Antibody Fv variants against the exodeoxyribonuclease 7 small subunit

The target is the exodeoxyribonuclease 7 small subunit from Actinomycetes: MTATNDTGGSTPAEPELGYEEAREQLNAVVRQLESGGLTLKDSLALWERGERLARVCEEWLEGARAKLAVALAEKEPEGSGTADTEAPF

The starting Fv, numbered sequentially along each chain, is: VH: QVQLQQSGPRLVRPSQTLSLTCAISGDSVSNTFYAWSWIRQSPSRGLEWLGRTYYDSGWNNEYAVSVKSRITVNPDTSRNQFTLQLNSVTPEDTALYYCARGLSFPPLDYIKYWGQGTLVTVSS VL: QSALTQPASVSGSPGQSITISCTGTSSDIGGSNRVTWYQQHPDKAPKVLLYYVNKRVSGVSSRFSGSKSGNTASLTISGLQAEDQADYHCSSYTDDTLLVFGGGTKLTVL

The two are predicted to dock like this:
Amino acid sequence: MTATNDTGGSTPAEPELGYEEAREQLNAVVRQLESGGLTLKDSLALWERGERLARVCEEWLEGARAKLAVALAEKEPEGSGTADTEAPF
Amino acid sequence: QVQLQQSGPRLVRPSQTLSLTCAISGDSVSNTFYAWSWIRQSPSRGLEWLGRTYYDSGWNNEYAVSVKSRITVNPDTSRNQFTLQLNSVTPEDTALYYCARGLSFPPLDYIKYWGQGTLVTVSS
Amino acid sequence: QSALTQPASVSGSPGQSITISCTGTSSDIGGSNRVTWYQQHPDKAPKVLLYYVNKRVSGVSSRFSGSKSGNTASLTISGLQAEDQADYHCSSYTDDTLLVFGGGTKLTVL
Repeated sequence: MTATNDTGGSTPAEPELGYEEAREQLNAVVRQLESGGLTLKDSLALWERGERLARVCEEWLEGARAKLAVALAEKEPEGSGTADTEAPF
Repeated sequence: QVQLQQSGPRLVRPSQTLSLTCAISGDSVSNTFYAWSWIRQSPSRGLEWLGRTYYDSGWNNEYAVSVKSRITVNPDTSRNQFTLQLNSVTPEDTALYYCARGLSFPPLDYIKYWGQGTLVTVSS
Repeated sequence: QSALTQPASVSGSPGQSITISCTGTSSDIGGSNRVTWYQQHPDKAPKVLLYYVNKRVSGVSSRFSGSKSGNTASLTISGLQAEDQADYHCSSYTDDTLLVFGGGTKLTVL
């Protein structure tokens, strides 16, 4: 089924799925894999889609971590020696 | 919550092109996890899947053999919608037309979200 | 002429069990487990009941169950209720990419 559809044109790339929806779909994928009854072919296809969903979730979380890091840097008192601040997630 | 809103003419003359639009809210037509389909229903043939479009390393289309020579399904990312164009219609194309969304991969690729349906009559 | 064959109608009394068949070929029903059953009430879009032969969508009653043997898939509704009166459609994939439907079955609850 795979066809090469490389169109050299540039289009705006945005996250296509919100975090909550991606997380919900990832949970559904995991439940389907855990419930069994799938052929090997379908299990592999589902696993690959789960990997894509997990990546979407990670991108959202990394974006949130970056926003938090910026917000914390903006709150630091001027003139204070600042150790690197680790994002809570 | 995804919602699909259809629009388009309800009367088309034989030999003309049937064009319908499905506007999407709550999701993006370019989301790689979904496929966007047109399905029609008539008393004589029941439900009939016509084709779909989806984004996976570029835009992809798949069309039913029965209409492949006459059909085009196009995404429109700027308006967040997708369209059906069915050329050279005959009275046999009279049906209730649905747009619909499913996932683009098995085994979760059933059609869960459907538009409201548009009854299209092809007649002189 | 639908790609998958279903009986045009079936009927049953409240409390009984009924089964609706969906017969295809080795290229669709027989070749994969991607079989879906839809319920459709008058003037409404189809609603998914079962997918992958026998998996229920969240919120669907356990009275609905599915099976497949060879080229024939079956939907069984146990404990039949008046609200089950509807049209029922099966679907499968041919050649992994082309979705096909059955002709539909009208269920009448007597």

All structures and outcomes described here are predictions from a structural model, and none has been verified by experiment.

The first step makes the replacements VH S104D/F105L in CDR-H3, where S104 grazes target R49 and F105 rests against target L46 and R49. The result is a predicted gain, and both are carried forward. L105 keeps those contacts and adds target A45, while D104 finds no steady partner. Leucine may fit this helical surface better than a rigid ring, although the step does not separate the two replacements.

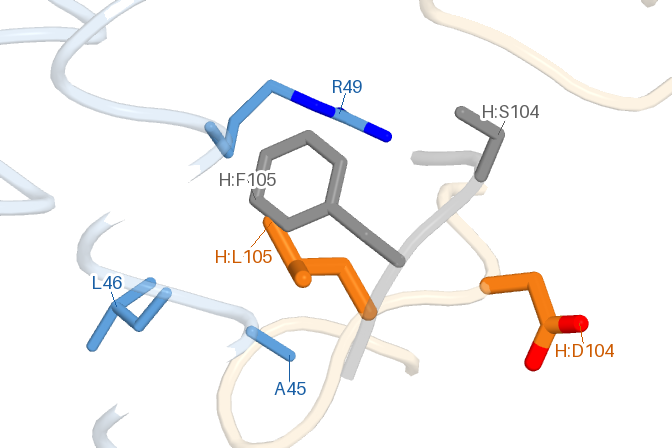
VH S104D/F105L beside target A45, L46 and R49, with old side chains in gray, new ones in orange and target residues in blue. The close-ups each come from a single predicted structure, whose polar contacts are dashed; the description keeps to bonds found in a majority of the models.

The next step combines VH Y34W/L108P with VL Y52G. VH Y34 hydrogen-bonds to target E21 and Q25, VH L108 lies against Q32, and VL Y52 engages L38, T39 and D42. A predicted loss follows. The Fv adopts a different pose, with W34 against target E24, Q25 and A28, while P108 and G52 hardly reach the target. Removing two large contacting side chains may cost more than the tryptophan supplies.

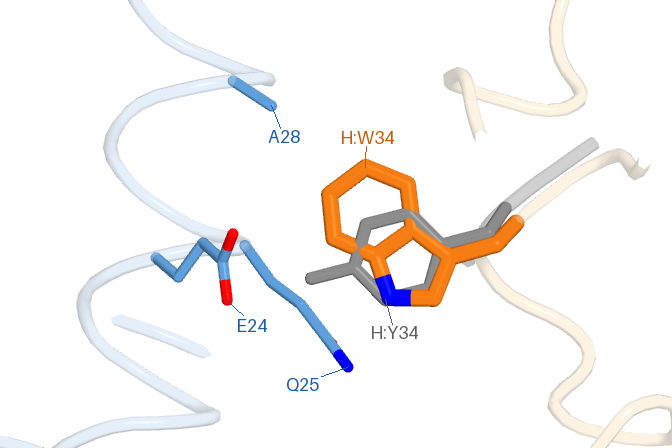
VH Y34W near target E24, Q25 and A28, with the old binder laid onto the new pose.

VH N31S/F33Y is then paired with VL Y52I. N31 brushes target E16 and L17, F33 spans L17, R49, R52, L53 and V56, and Y52 meets L38, T39 and D42. The prediction is essentially level with the best design so far, which stands. In a shifted pose, S31 has no steady contact, Y33 keeps most of the phenylalanine's partners, and I52 meets target Q32. A new salt bridge from VH D104 to target R49 may offset lost hydrogen bonds.

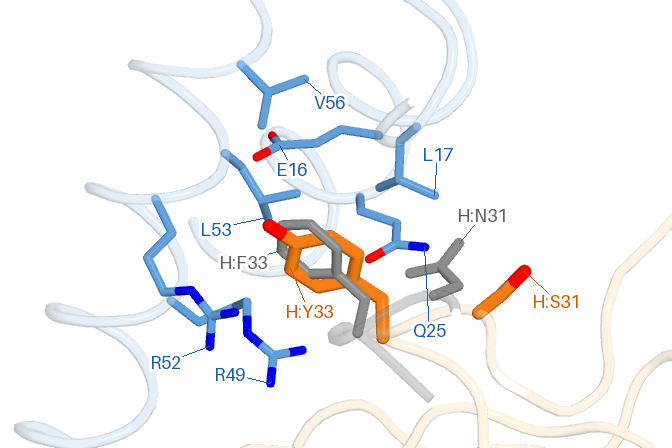
VH N31S/F33Y with target E16, L17, R49, R52, L53 and V56.

VH Y34F with VL K55N alters two hydrogen-bonding residues, the former bonded to target E21 and Q25 and the latter to S35. Neither gain nor loss is predicted, and the pair is not kept. F34 leans on target L17, N55 bonds to Q32, and VH R101 forms a salt bridge with E21, perhaps compensating for the missing hydroxyl.

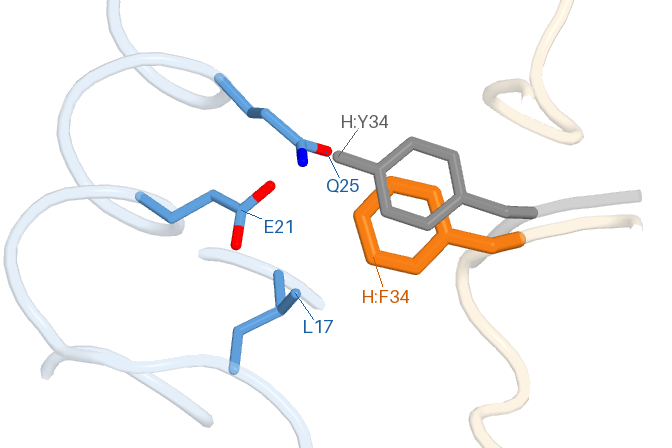
VH Y34F among target L17, E21 and Q25.

VH F33E/P106I replaces the ring that covers the target patch around L17 and L53, along with a proline that touches target D42. The predicted loss is large, and no reliable pose emerges. A carboxylate probably suits this partly nonpolar patch poorly despite the nearby arginines, but losing the proline could also disturb CDR-H3.

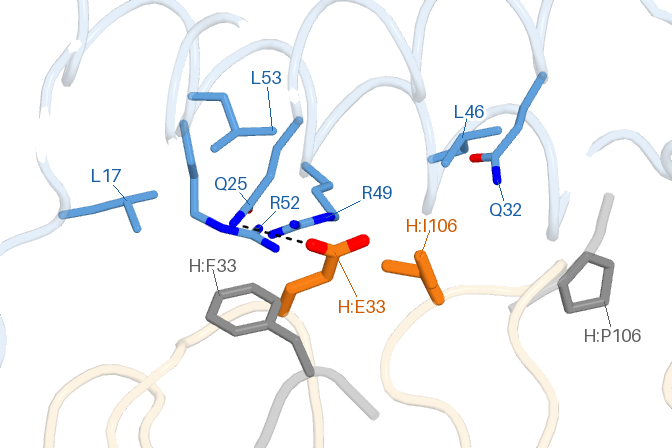
VH F33E/P106I with target L17, L46, R49, R52 and L53.

VH L108N changes only the leucine lying against target Q32. It brings a predicted loss. The asparagine scarcely reaches Q32, the pose shifts, and VH F33 and L105 lose target V56 and L46, respectively. The larger, nonpolar leucine seems to help seat the Fv.

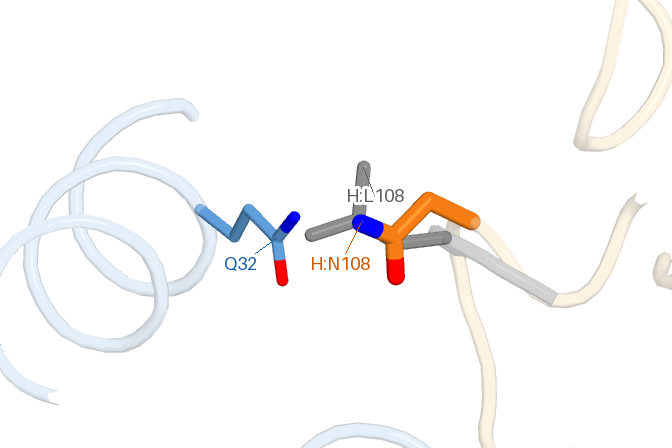
VH L108N near target Q32, with the old binder laid onto the new pose.

VH Y34T removes the ring whose hydroxyl bonds to target E21 and Q25. The predicted outcome is about the same, so tyrosine stays. Threonine makes no steady contact, and target R52 trades a hydrogen bond with VH T32 for a salt bridge with VH D56. The tyrosine's bonds appear dispensable.

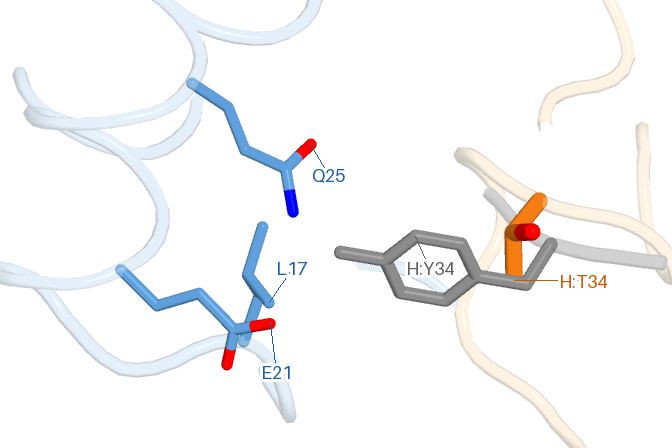
VH Y34T beside target L17, E21 and Q25.

VH Y34F, now alone, removes just the hydroxyl that serves target E21 and Q25. This is predicted to be neutral and is set aside. The ring rests on target Q25 and VH R101 again pairs with E21, suggesting an even exchange of interactions.

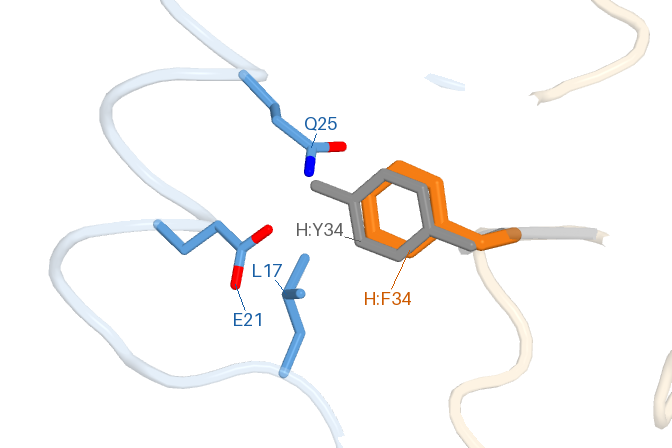
VH Y34F with target L17, E21 and Q25, the old binder being superposed on the new pose.

VH T32D/F33W/L105R spans two loops. T32 hydrogen-bonds to target E16 and R52, F33 covers the patch around L53, and L105 contacts A45, L46 and R49. The combination gives a predicted loss, with a pose too uncertain to interpret. Aspartate near target E16 and arginine near R49 could each meet charge repulsion, and tryptophan may be too bulky.

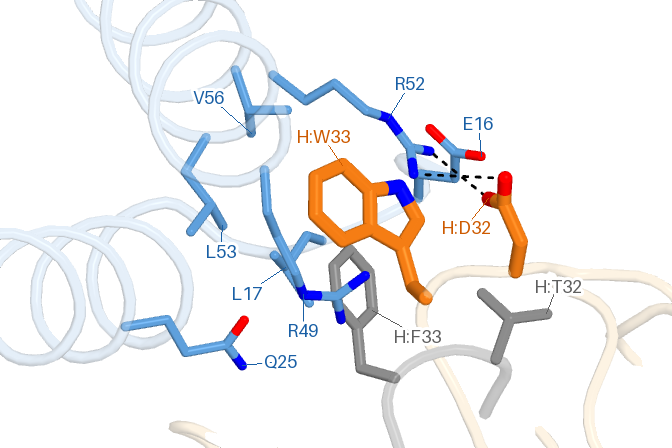
VH T32D/F33W with target E16, L17, R49, R52 and L53.

VH D104S restores the starting serine in place of an aspartate that has no steady target contact. This yields a predicted gain and becomes the best design so far. S104 hydrogen-bonds to target R49, and VH L108 moves from Q32 to the nonpolar V29 and L46. A small neutral side chain is probably easier to accommodate than an unpaired charge, which suggests that the first step's gain came from VH F105L.

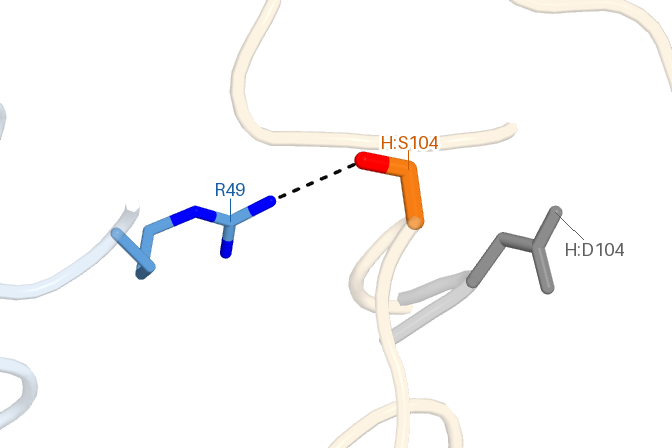
VH D104S next to target R49.

VL T97Y enlarges a CDR-L3 residue that lacks any lasting contact with the target. A gain is predicted, and the tyrosine is retained. It lies against target K41 and hydrogen-bonds to D42, while VL R34 gains a salt bridge with D42 and VL D95 a backbone hydrogen bond with K41. The longer side chain apparently spans a gap that threonine cannot.

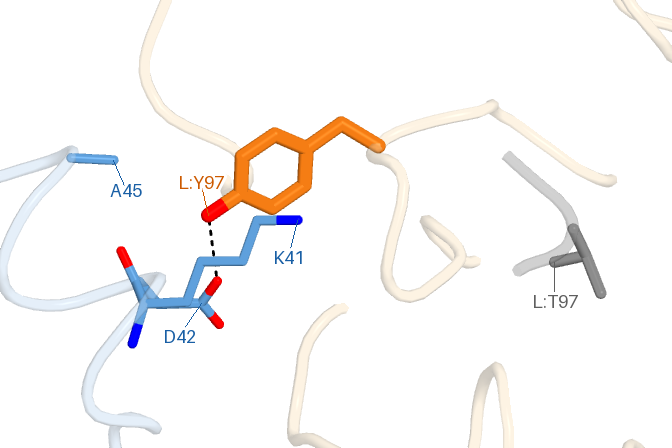
VL T97Y near target K41, D42 and A45, with the old binder laid onto the new pose.

VH L105F returns phenylalanine to a site where leucine now rests on target R49. The outcome is a predicted loss. F105 contacts target A45 and makes a backbone hydrogen bond with R49, but VH L108 loses Q32, which it had regained in the preceding step. As in the first step, leucine seems the better fit.

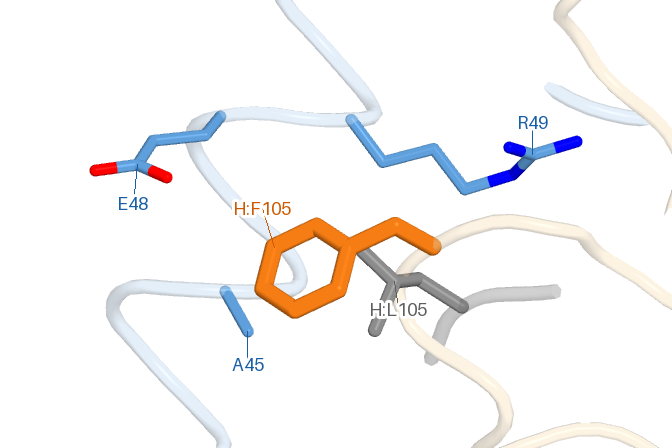
VH L105F beside target A45, E48 and R49.

VL K55T shortens a lysine that only skims target S35. The prediction hardly moves, and the replacement is dropped. Threonine makes similarly faint contact with target Q32, as might be expected of a peripheral position.

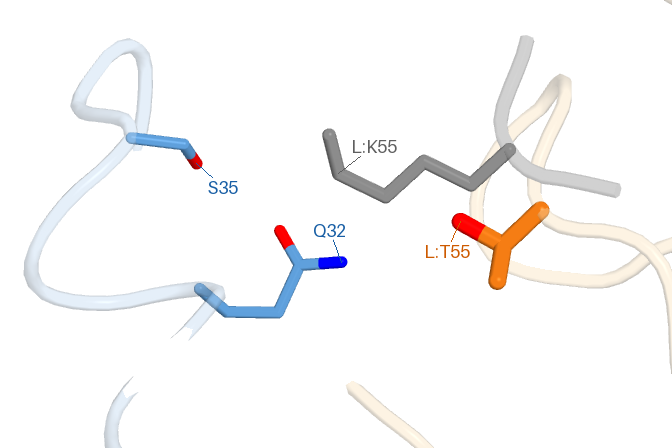
VL K55T with target Q32 and S35.

VH N31Q adds a methylene to a side chain that hydrogen-bonds to the backbone of target E16. A large predicted loss results. Q31 lies against target L17 instead, and neighbouring VH T32 loses its hydrogen bonds and packing with E16. Since serine was tolerated in an earlier combination, the likely problem is that extra length displaces the loop.

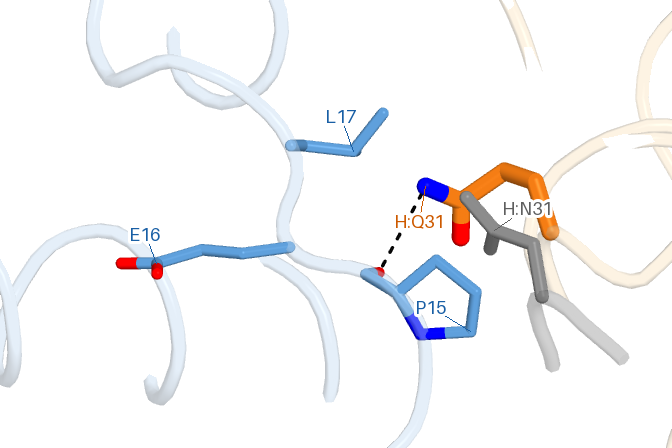
VH N31Q alongside target P15, E16 and L17.

VL G31D/Y52A changes a glycine that grazes target T39 and a tyrosine that now contacts Q32 and L38 and bonds to the G37 backbone. The model predicts a large loss and settles on no dependable pose. Stripping away the ring is a plausible cause, as VL Y52G also accompanied a loss, but the added aspartate may contribute.

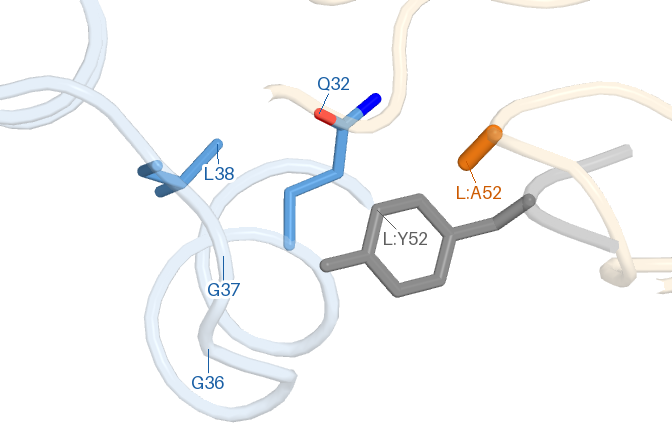
VL Y52A with target Q32, G36, G37 and L38.

VH Y34F is next combined with VL S32G/K55N. Y34 touches target L17 and bonds to E21 and Q25, S32 has no steady partner, and K55 skims target S35. Together they give a predicted gain and are kept. F34 rests on target L17 and E21, G32 makes no steady contact, N55 grazes Q32, and VH L108 adds A28. These contacts do not clearly explain the gain. Y34F and K55N were neutral together earlier, so S32G or the changed background may matter.

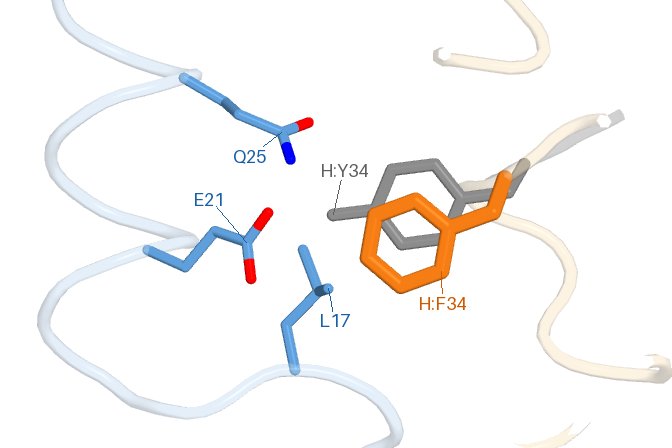
VH Y34F against target L17, E21 and Q25.

The best design overall, a large predicted gain over the start, carries VH Y34F/F105L and VL S32G/K55N/T97Y: VH: QVQLQQSGPRLVRPSQTLSLTCAISGDSVSNTFFAWSWIRQSPSRGLEWLGRTYYDSGWNNEYAVSVKSRITVNPDTSRNQFTLQLNSVTPEDTALYYCARGLSLPPLDYIKYWGQGTLVTVSS VL: QSALTQPASVSGSPGQSITISCTGTSSDIGGGNRVTWYQQHPDKAPKVLLYYVNNRVSGVSSRFSGSKSGNTASLTISGLQAEDQADYHCSSYTDDYLLVFGGGTKLTVL

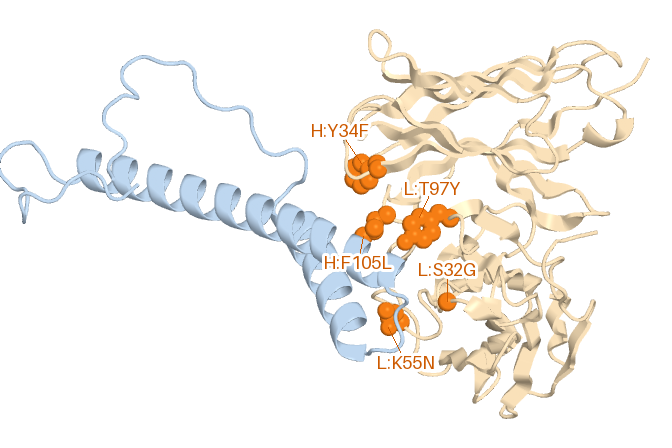
The whole final complex, with the target in pale blue, the binder in pale orange and side chains that differ from the start as orange spheres.

Against this target, the predictions favor nonpolar contacts bordered by well-placed polar groups. In CDR-H1, compact hydrogen-bonding residues at VH 31 and 32 hold target E16, and phenylalanine at VH 33 covers the patch formed by L17, R49, R52, L53 and V56. In CDR-H3, they favor serine at VH 104 for target R49, and leucines at VH 105 and 108 for the helical surfaces around L46 and V29. On VL, tyrosine at 97 and arginine at 34 engage the target's K41 and D42 region, while a bulky residue at 52 covers Q32 and L38. VH 34 and VL 55 are more permissive.

The predictions argue against lengthening VH 31, or placing aspartate at VH 104, phenylalanine at VH 105 or asparagine at VH 108. With less certainty, because the replacements come in combinations, they also disfavor charges at VH 32, 33 and 105 and very small residues at VL 52.